# Residue replacements in a minibinder for dihydroneopterin aldolase

The target is dihydroneopterin aldolase from Nitrosophilus.

Target sequence: MKILINDLSFNAIIGVLERERVSPQRVIMDIEIEYDFKENYIDYAEVAKMVKKHIIEEKFKLIETALQSLAEKLKTEYPQIKNLKLTLKKPDILPDCSVGITFIKSYKNF

Starting binder sequence: SKELFITITEEDDDDDDDDDDDDDDDGKRIIVKLNTPDGEEKTFNNKKAAFAYVRRVLRALRLA

This is the structural model for those sequences.
Amino acid sequence: MKILINDLSFNAIIGVLERERVSPQRVIMDIEIEYDFKENYIDYAEVAKMVKKHIIEEKFKLIETALQSLAEKLKTEYPQIKNLKLTLKKPDILPDCSVGITFIKSYKNF
Amino acid sequence: SKELFITITEEDDDDDDDDDDDDDDDGKRIIVKLNTPDGEEKTFNNKKAAFAYVRRVLRALRLA
């Protein structure tokens, strides 16, 4: 079973620049979750809500830290997850370029 | 417009036949790839080293 959440857009405080620490910026996330559907269904609406809440509340400095923290949180909440792909983009950070990090993690659940 | 990405892939390292050569090895295989046409790829055996490299690349991109 695979969940795809694309173009999840919201404003958050994220980054190390002084302006970034005091003003929210637009972020765009893509989330891909592959899991074993043996017992428990993963609700994509709850995933989207949890991801947005976590990023907004924690006010991370580094994108890679934010994505690692999300991966840990998602795996803890949904132990059936086999593969995660998390992307966070800052589309407005540079005048001519969008910058992002993709974090990919596989779990051996056997 | 252009998109500049860094991809971080973290794999659990199942191979336990020899992993004692480096005190910084935390038992993980971490691949960091830049999505450029010439795409540099670096492999790390610990998260600390991999994330330090990512920070260096991001800083360089923000200075360009």
């Amino acid at each position: 079973m695979k969940i795809l959440i694309n173009d999840l857009s919201f404003n958050a405080i994220i980054g190390v620049l002084e302006r970034e620490r005091v003003s929210p910026q637009r972020v765009i996330m893509d989330i891909e979750i592959e899991y074993d559907f043996k017992e428990n269904y993963i609700d994509y609406a709850e995933v989207a809500k949890m991801v947005k809440k976590h990023i907004i509340e924690e006010k991370f400095k580094l994108i890679e830290t934010a994505l690692q923290s999300l991966a840990e949180k998602l795996k803890t909440e949904y132990p059936q997850i086999k593969n995660l792909k998390l992307t966070l983009k800052k589309p407005d950070i540079l005048p001519d370029c969008s910058v992002g990090i993709t974090f990919i993690k596989s779990y051996k659940n056997f | 417009s252009k998109e500049l990405f860094i991809t971080i892939t973290e794999e659990d390292d199942d191979d336990d036949d020899d992993d004692d050569d480096d005190d910084d090895d935390d038992g993980k295989r971490i691949i960091v790839k830049l999505n450029t046409p010439d795409g540099e790829e670096k492999t790390f055996n610990n998260k600390k080293a991999a994330f330090a490299y990512v920070r260096r690349v991001l800083r360089a991109l923000r200075l360009a």

All structures and changes in binding described here are computed predictions that have not been checked by measurement.

## Trial 1: K47→R

K47, in the binder's helix, only grazes Q68 in a target helix. Replacing it with arginine is predicted to strengthen binding. R47 rests against Q68, probably because its broad, flat guanidinium group offers more contact surface while keeping the positive charge. This design becomes the running best.

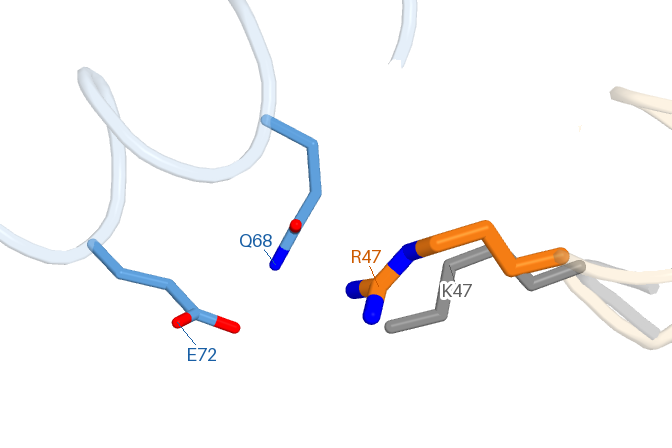
K47→R near target Q68 and E72, with the old side chain in gray, the new one in orange and target residues in blue. Each close-up shows one of several predicted models, with close polar atoms joined by dashes; a bond that most other predictions lack is treated as absent in the text.

## Trial 2: E10→K

E10, in the binder's first strand, lies against target F103 and K105, forms a salt bridge with K105, and makes backbone hydrogen bonds with target I104 and S106. With lysine here, predicted binding weakens sharply. The binder can no longer be placed reliably on the target, so there are no new contacts to describe. Reversing the charge probably turns attraction to K105 into repulsion, right beside the paired backbones. E10 stays.

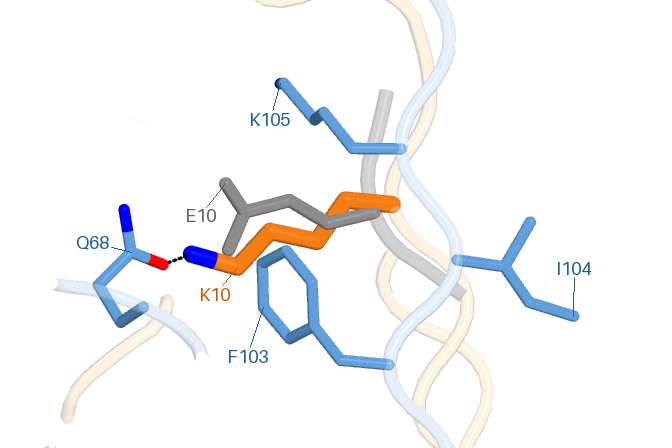
E10→K with target Q68, F103, I104 and K105.

## Trial 3: T9→R and K28→W

Binder T9, in the first strand, leans on target I104, while K28, in the second strand, sits near the like charge of target K105. Together, the replacements are predicted to weaken binding. R9 still meets I104, W28 only brushes K105, and binder D12 gains a backbone hydrogen bond with target S106. These contacts do not explain the loss, and neither replacement can be blamed individually. Both are dropped.

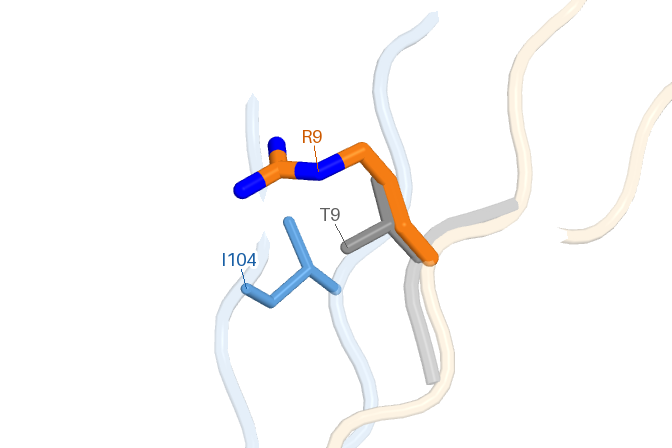
T9→R beside target I104.

## Trial 4: D12→Y

At the end of the binder's first strand, D12 forms a salt bridge with target K105 and a hydrogen bond with target K108 that involves backbone. Tyrosine leaves predicted binding about the same. Y12 hydrogen-bonds to K105, which may partly stand in for the salt bridge. Elsewhere, binder R47 comes near the like charge of K105, and binder L4 loses contact with target C97. The running best keeps D12.

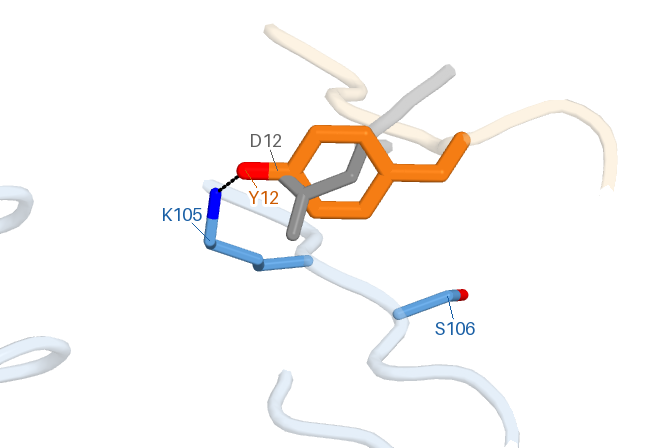
D12→Y with target K105 and S106.

## Trial 5: F5→I

F5, in the binder's first strand, rests against K89 in a target strand. Isoleucine is predicted to strengthen binding greatly. I5 touches both K89 and target G100. Its compact, β-branched side chain favors strand geometry and may fit the surface around that glycine better than an aromatic ring does.

Elsewhere, binder R55 gains a salt bridge with target E64, binder R47 approaches target K105, and binder L4 loses contact with target C97, so the effect may not be purely local. I5 joins R47 in the running best.

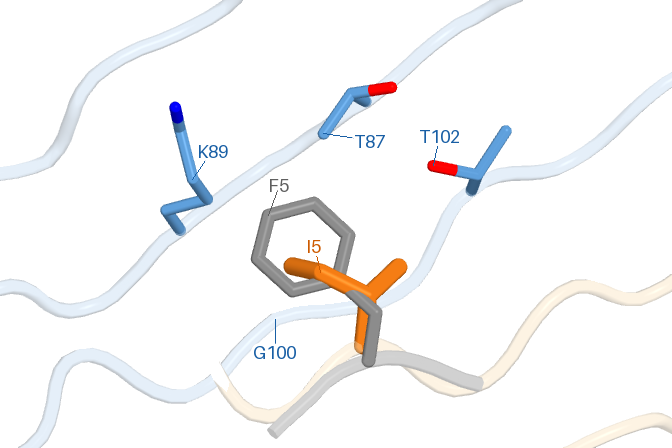
F5→I among target T87, K89, G100 and T102.

## Trial 6: L4→W

Binder L4 helps pair the first strand with the target through backbone hydrogen bonds to S98 and G100. The prediction for tryptophan is weaker binding. W4 keeps those bonds and adds contact with target V99, while the salt bridge between binder R55 and target E64 disappears. The large ring may be awkward to accommodate, though the contacts give no firm explanation. L4 is retained.

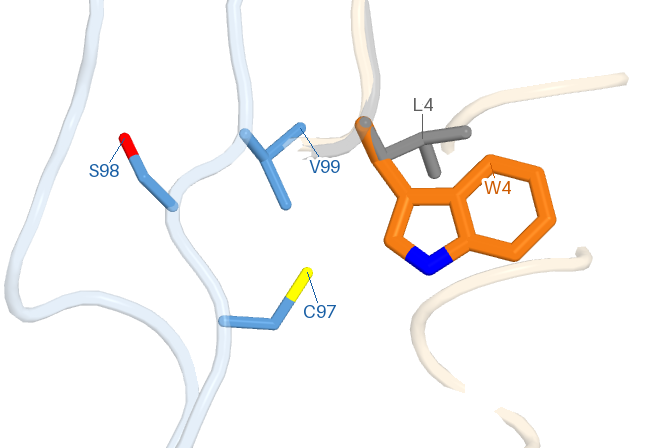
L4→W beside target C97, S98 and V99.

## Trial 7: L4→T and I5→N

In the binder's first strand, L4 makes backbone bonds with target S98 and G100, and I5 sits against target K89 and G100. Making both residues polar is predicted to weaken binding. T4 preserves the backbone bonds, but N5 loses K89 and only skims target G100, I101 and T102. Lost nonpolar contact at position 5 is a plausible cause, although the threonine may contribute too. Neither replacement is kept.

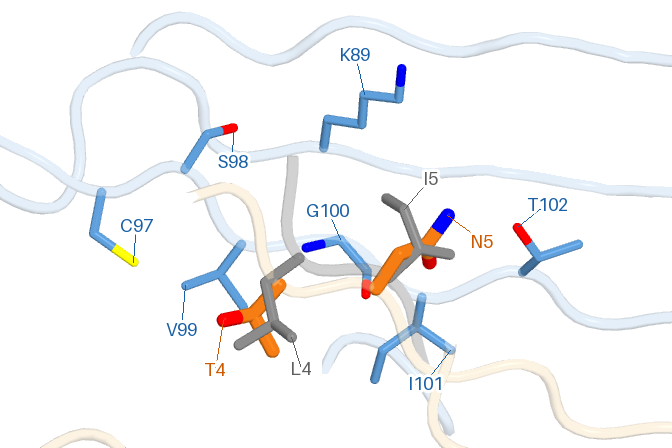
L4→T and I5→N with target K89 and the stretch from C97 to T102.

## Trial 8: D12→P

In the running best, binder D12 makes a backbone hydrogen bond with target S106, touches Y107 and hydrogen-bonds to the backbone of K108. Predicted binding hardly changes with proline. P12 lies against all of these residues without the hydrogen bonds, and binder R55 loses its salt bridge with target E64. As with tyrosine, the result suggests that this end of the strand tolerates different ways of meeting the target. D12 remains.

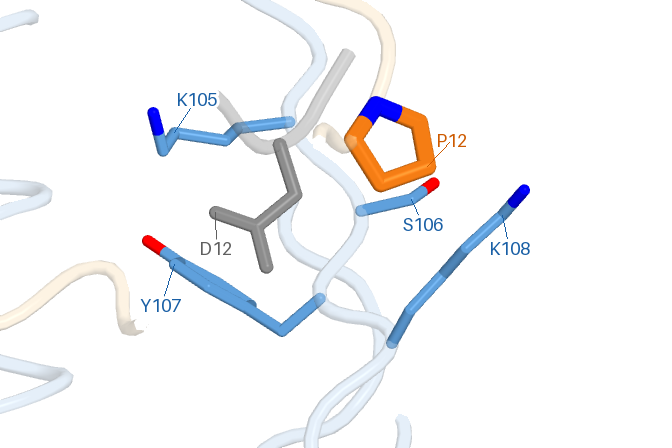
D12→P with target K105, S106, Y107 and K108.

## Trial 9: K2→N

K2, in the loop before the binder's first strand, makes a backbone hydrogen bond with target S98. Asparagine has no clear effect on predicted binding. N2 makes the same bond, as one would expect of an interaction that does not use the side chain. Binder D13 also gains a hydrogen bond involving backbone with target K108, to no evident benefit. The running best is unchanged.

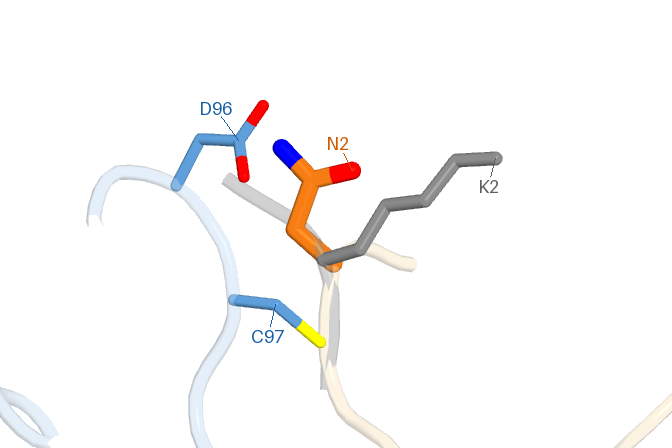
K2→N near target D96 and C97.

## Trial 10: R62→F

R62, in the loop after the binder's helix, has only a glancing contact with target L17. With phenylalanine, binding is predicted to stay about level. F62 settles against I93 and L94 in a target loop, while the salt bridge from binder R55 to target E64 is lost. The ring suits these nonpolar neighbors chemically, but the added contact brings no net gain, and it is not carried forward.

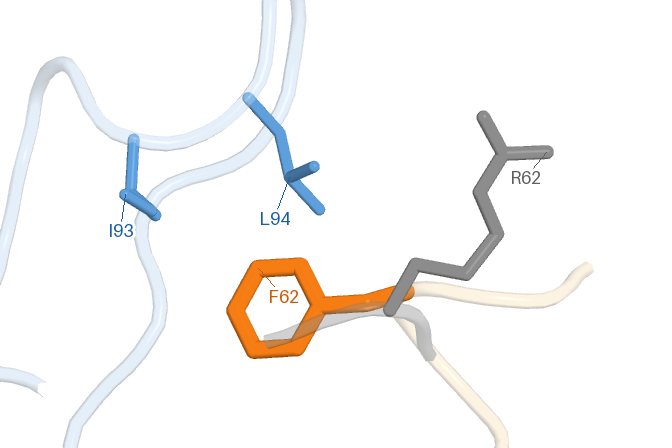
R62→F beside target I93 and L94.

## Trial 11: E3→G and L58→F

Binder E3, in the first strand, forms a salt bridge with target K89, and L58, in the helix, lightly touches target V99 and I101. The pair of replacements is predicted to weaken binding. F58 makes fuller contact with V99 and I101, but G3 loses the salt bridge and merely brushes target C97 and S98. Glycine may also loosen the strand, or the ring may crowd the interface; this trial cannot separate the possibilities. Both are discarded.

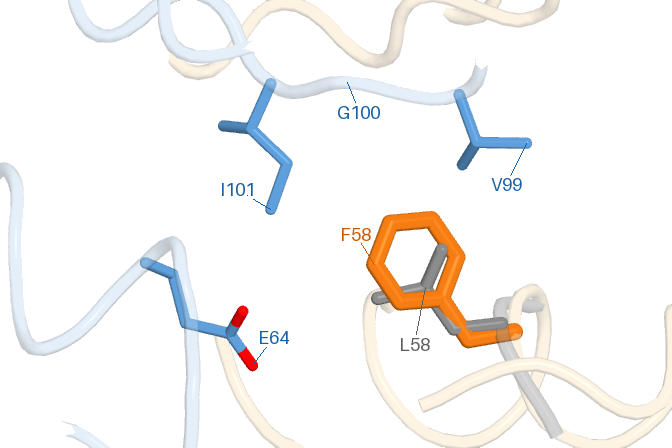
L58→F with target E64, V99, G100 and I101.

## Trial 12: V54→K

V54, in the binder's helix, is in light contact with target E64 and I101. Lysine is predicted to weaken binding severely. K54 presses against both and forms a salt bridge with E64, and binder R47 gains one with target E72. However, binder R55 loses both its contact with target L62 and its own bridge to E64.

A long, charged side chain beside nonpolar I101 probably pays a price for shedding water and may disturb how the helix sits. New salt bridges need not repay such costs. V54 stays.

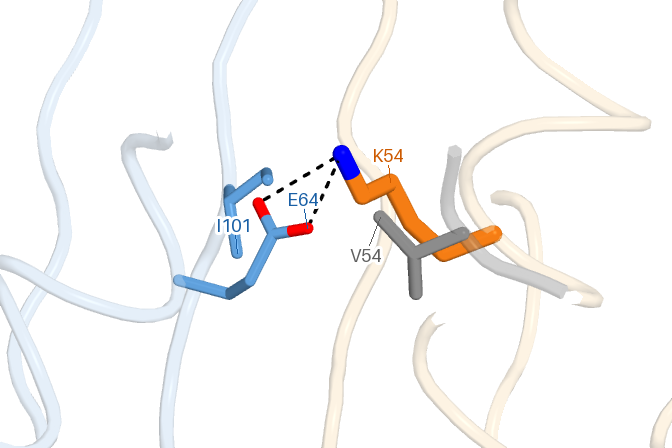
V54→K with target E64 and I101.

## Trial 13: K2→S

Binder K2 again starts from its backbone hydrogen bond with target S98. Serine leaves predicted binding essentially unchanged. S2 keeps that bond and adds a backbone bond with target D96. Since lysine, asparagine and serine fare alike, the side chain here seems to matter little. The running best keeps K2.

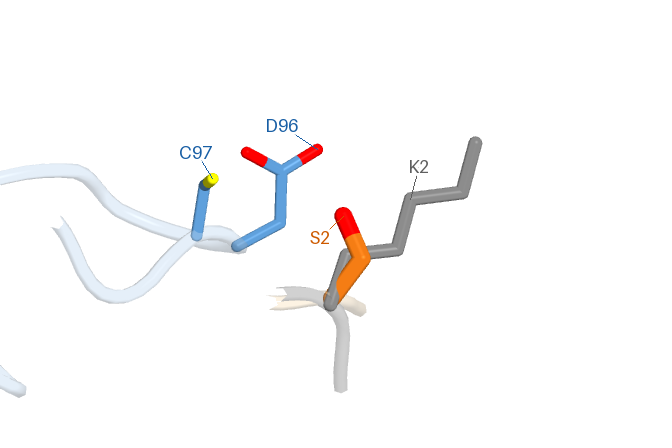
K2→S near target D96 and C97.

## Trial 14: D13→V and R62→G

Both residues lie in binder loops, where D13 just reaches target K105 and R62 grazes target L17. In combination, the replacements are predicted to strengthen binding. V13 has no persistent target contact, and G62 still only grazes L17. Elsewhere, binder V54 sits more firmly against target E64, binder R47 moves away from the like charge of K105, and binder R55 loses its bridge to E64.

The benefit may be indirect, through small shifts of the helix, but the local contacts do not explain it and neither replacement can take the credit alone. Both enter the running best.

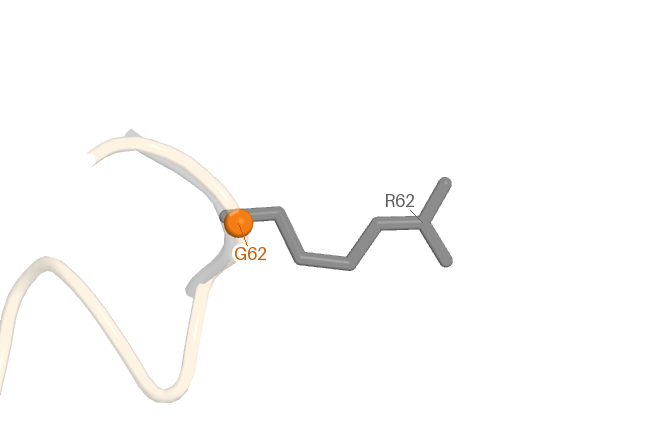
R62→G, with no target residue close enough to be drawn.

## Trial 15: D14→P

D14, in the loop after the binder's first strand, makes marginal contact with target K108. Proline makes no appreciable difference to predicted binding. P14 has no lasting contact with the target, suggesting that this position contributes little directly. The replacement is not kept.

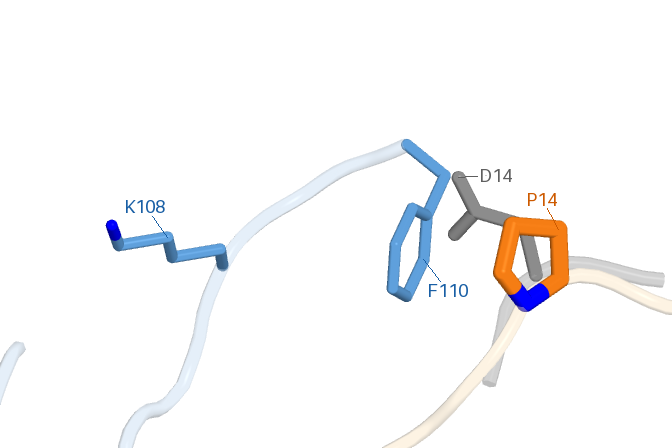
D14→P near target K108 and F110.

## Trial 16: L4→W and L63→V

Binder L4 makes its backbone bonds with target S98 and G100, while L63, in the binder's closing loop, nestles against target I93 and V99. Predicted binding is about the same with both replacements. W4 keeps the backbone bonds, and V63 touches target L94 as well as I93 and V99. Valine might offset the cost that tryptophan showed in trial 6, but it is not tested alone and the running best has changed since then. Neither is adopted.

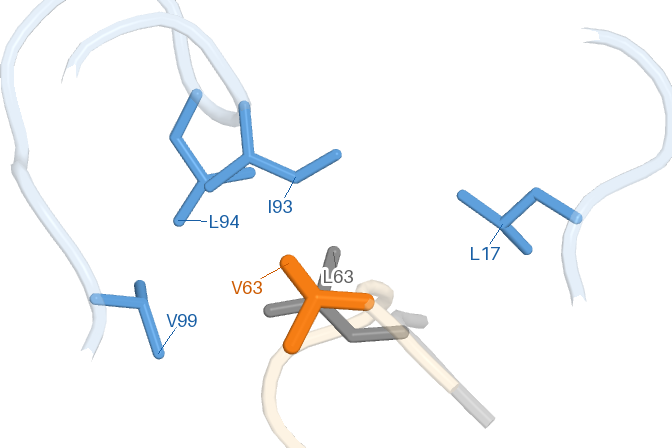
L63→V among target L17, I93, L94 and V99.

## Trial 17: L4→W and D12→P

Binder L4 is bonded through its backbone to target S98 and G100, and binder D12 now forms a salt bridge with target K105. This combination is predicted to weaken binding. W4 keeps its bonds and touches target V99, P12 trades the salt bridge for contact with target S106 and K108, and binder R47 again approaches K105. The single replacements in trials 6 and 8 make tryptophan the likelier cause, though they were made on an earlier design. Both are dropped.

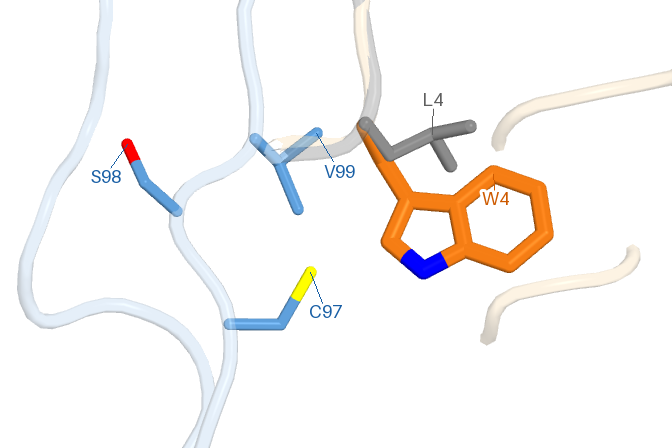
L4→W with target C97, S98 and V99.

## The overall best design

The best design comes from trial 14. It carries F5→I, D13→V, K47→R and R62→G, has a confidently modelled interface, and is predicted to bind much more strongly than the starting design.

Final sequence: SKELIITITEEDVDDDDDDDDDDDDDGKRIIVKLNTPDGEEKTFNNRKAAFAYVRRVLRALGLA

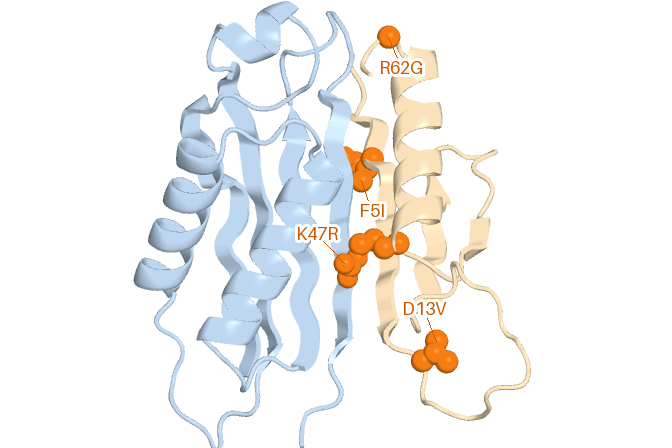
The final complex, with the target in pale blue, the binder in pale orange and side chains that differ from the start as orange spheres.

## What this target wants from a binder

The predictions favor a binder strand paired with the target strand from S98 to I104, using the backbone of binder positions 2, 4, 6, 8 and 10. Along it, they favor compact, nonpolar isoleucine at 5 against target K89 and G100, and glutamate at 10 facing target K105. Binder E3 bridges to K89, T7 and T9 meet target I104, and I8 covers target I101 and F103, although none of these is tested individually.

On the binder's helix, the predictions favor arginine over lysine at 47, against target Q68, and small, nonpolar valine over lysine at 54, beside target E64 and I101. Binder F51, against target E64 and Q68, and R55, against target L62, extend this surface but are never varied. Beyond the helix, an aliphatic residue at 63 meets target I93 and V99. Binder positions 2, 12 and 14 appear tolerant, and valine at 13 and glycine at 62 are favored as a pair.

Above all, the predictions argue against lysine at binder positions 10 and 54. They also disfavor tryptophan at 4 in most settings tried, polar residues at 4 and 5 together, and the combinations T9→R with K28→W and E3→G with L58→F. An extra contact or salt bridge is not enough by itself to strengthen predicted binding.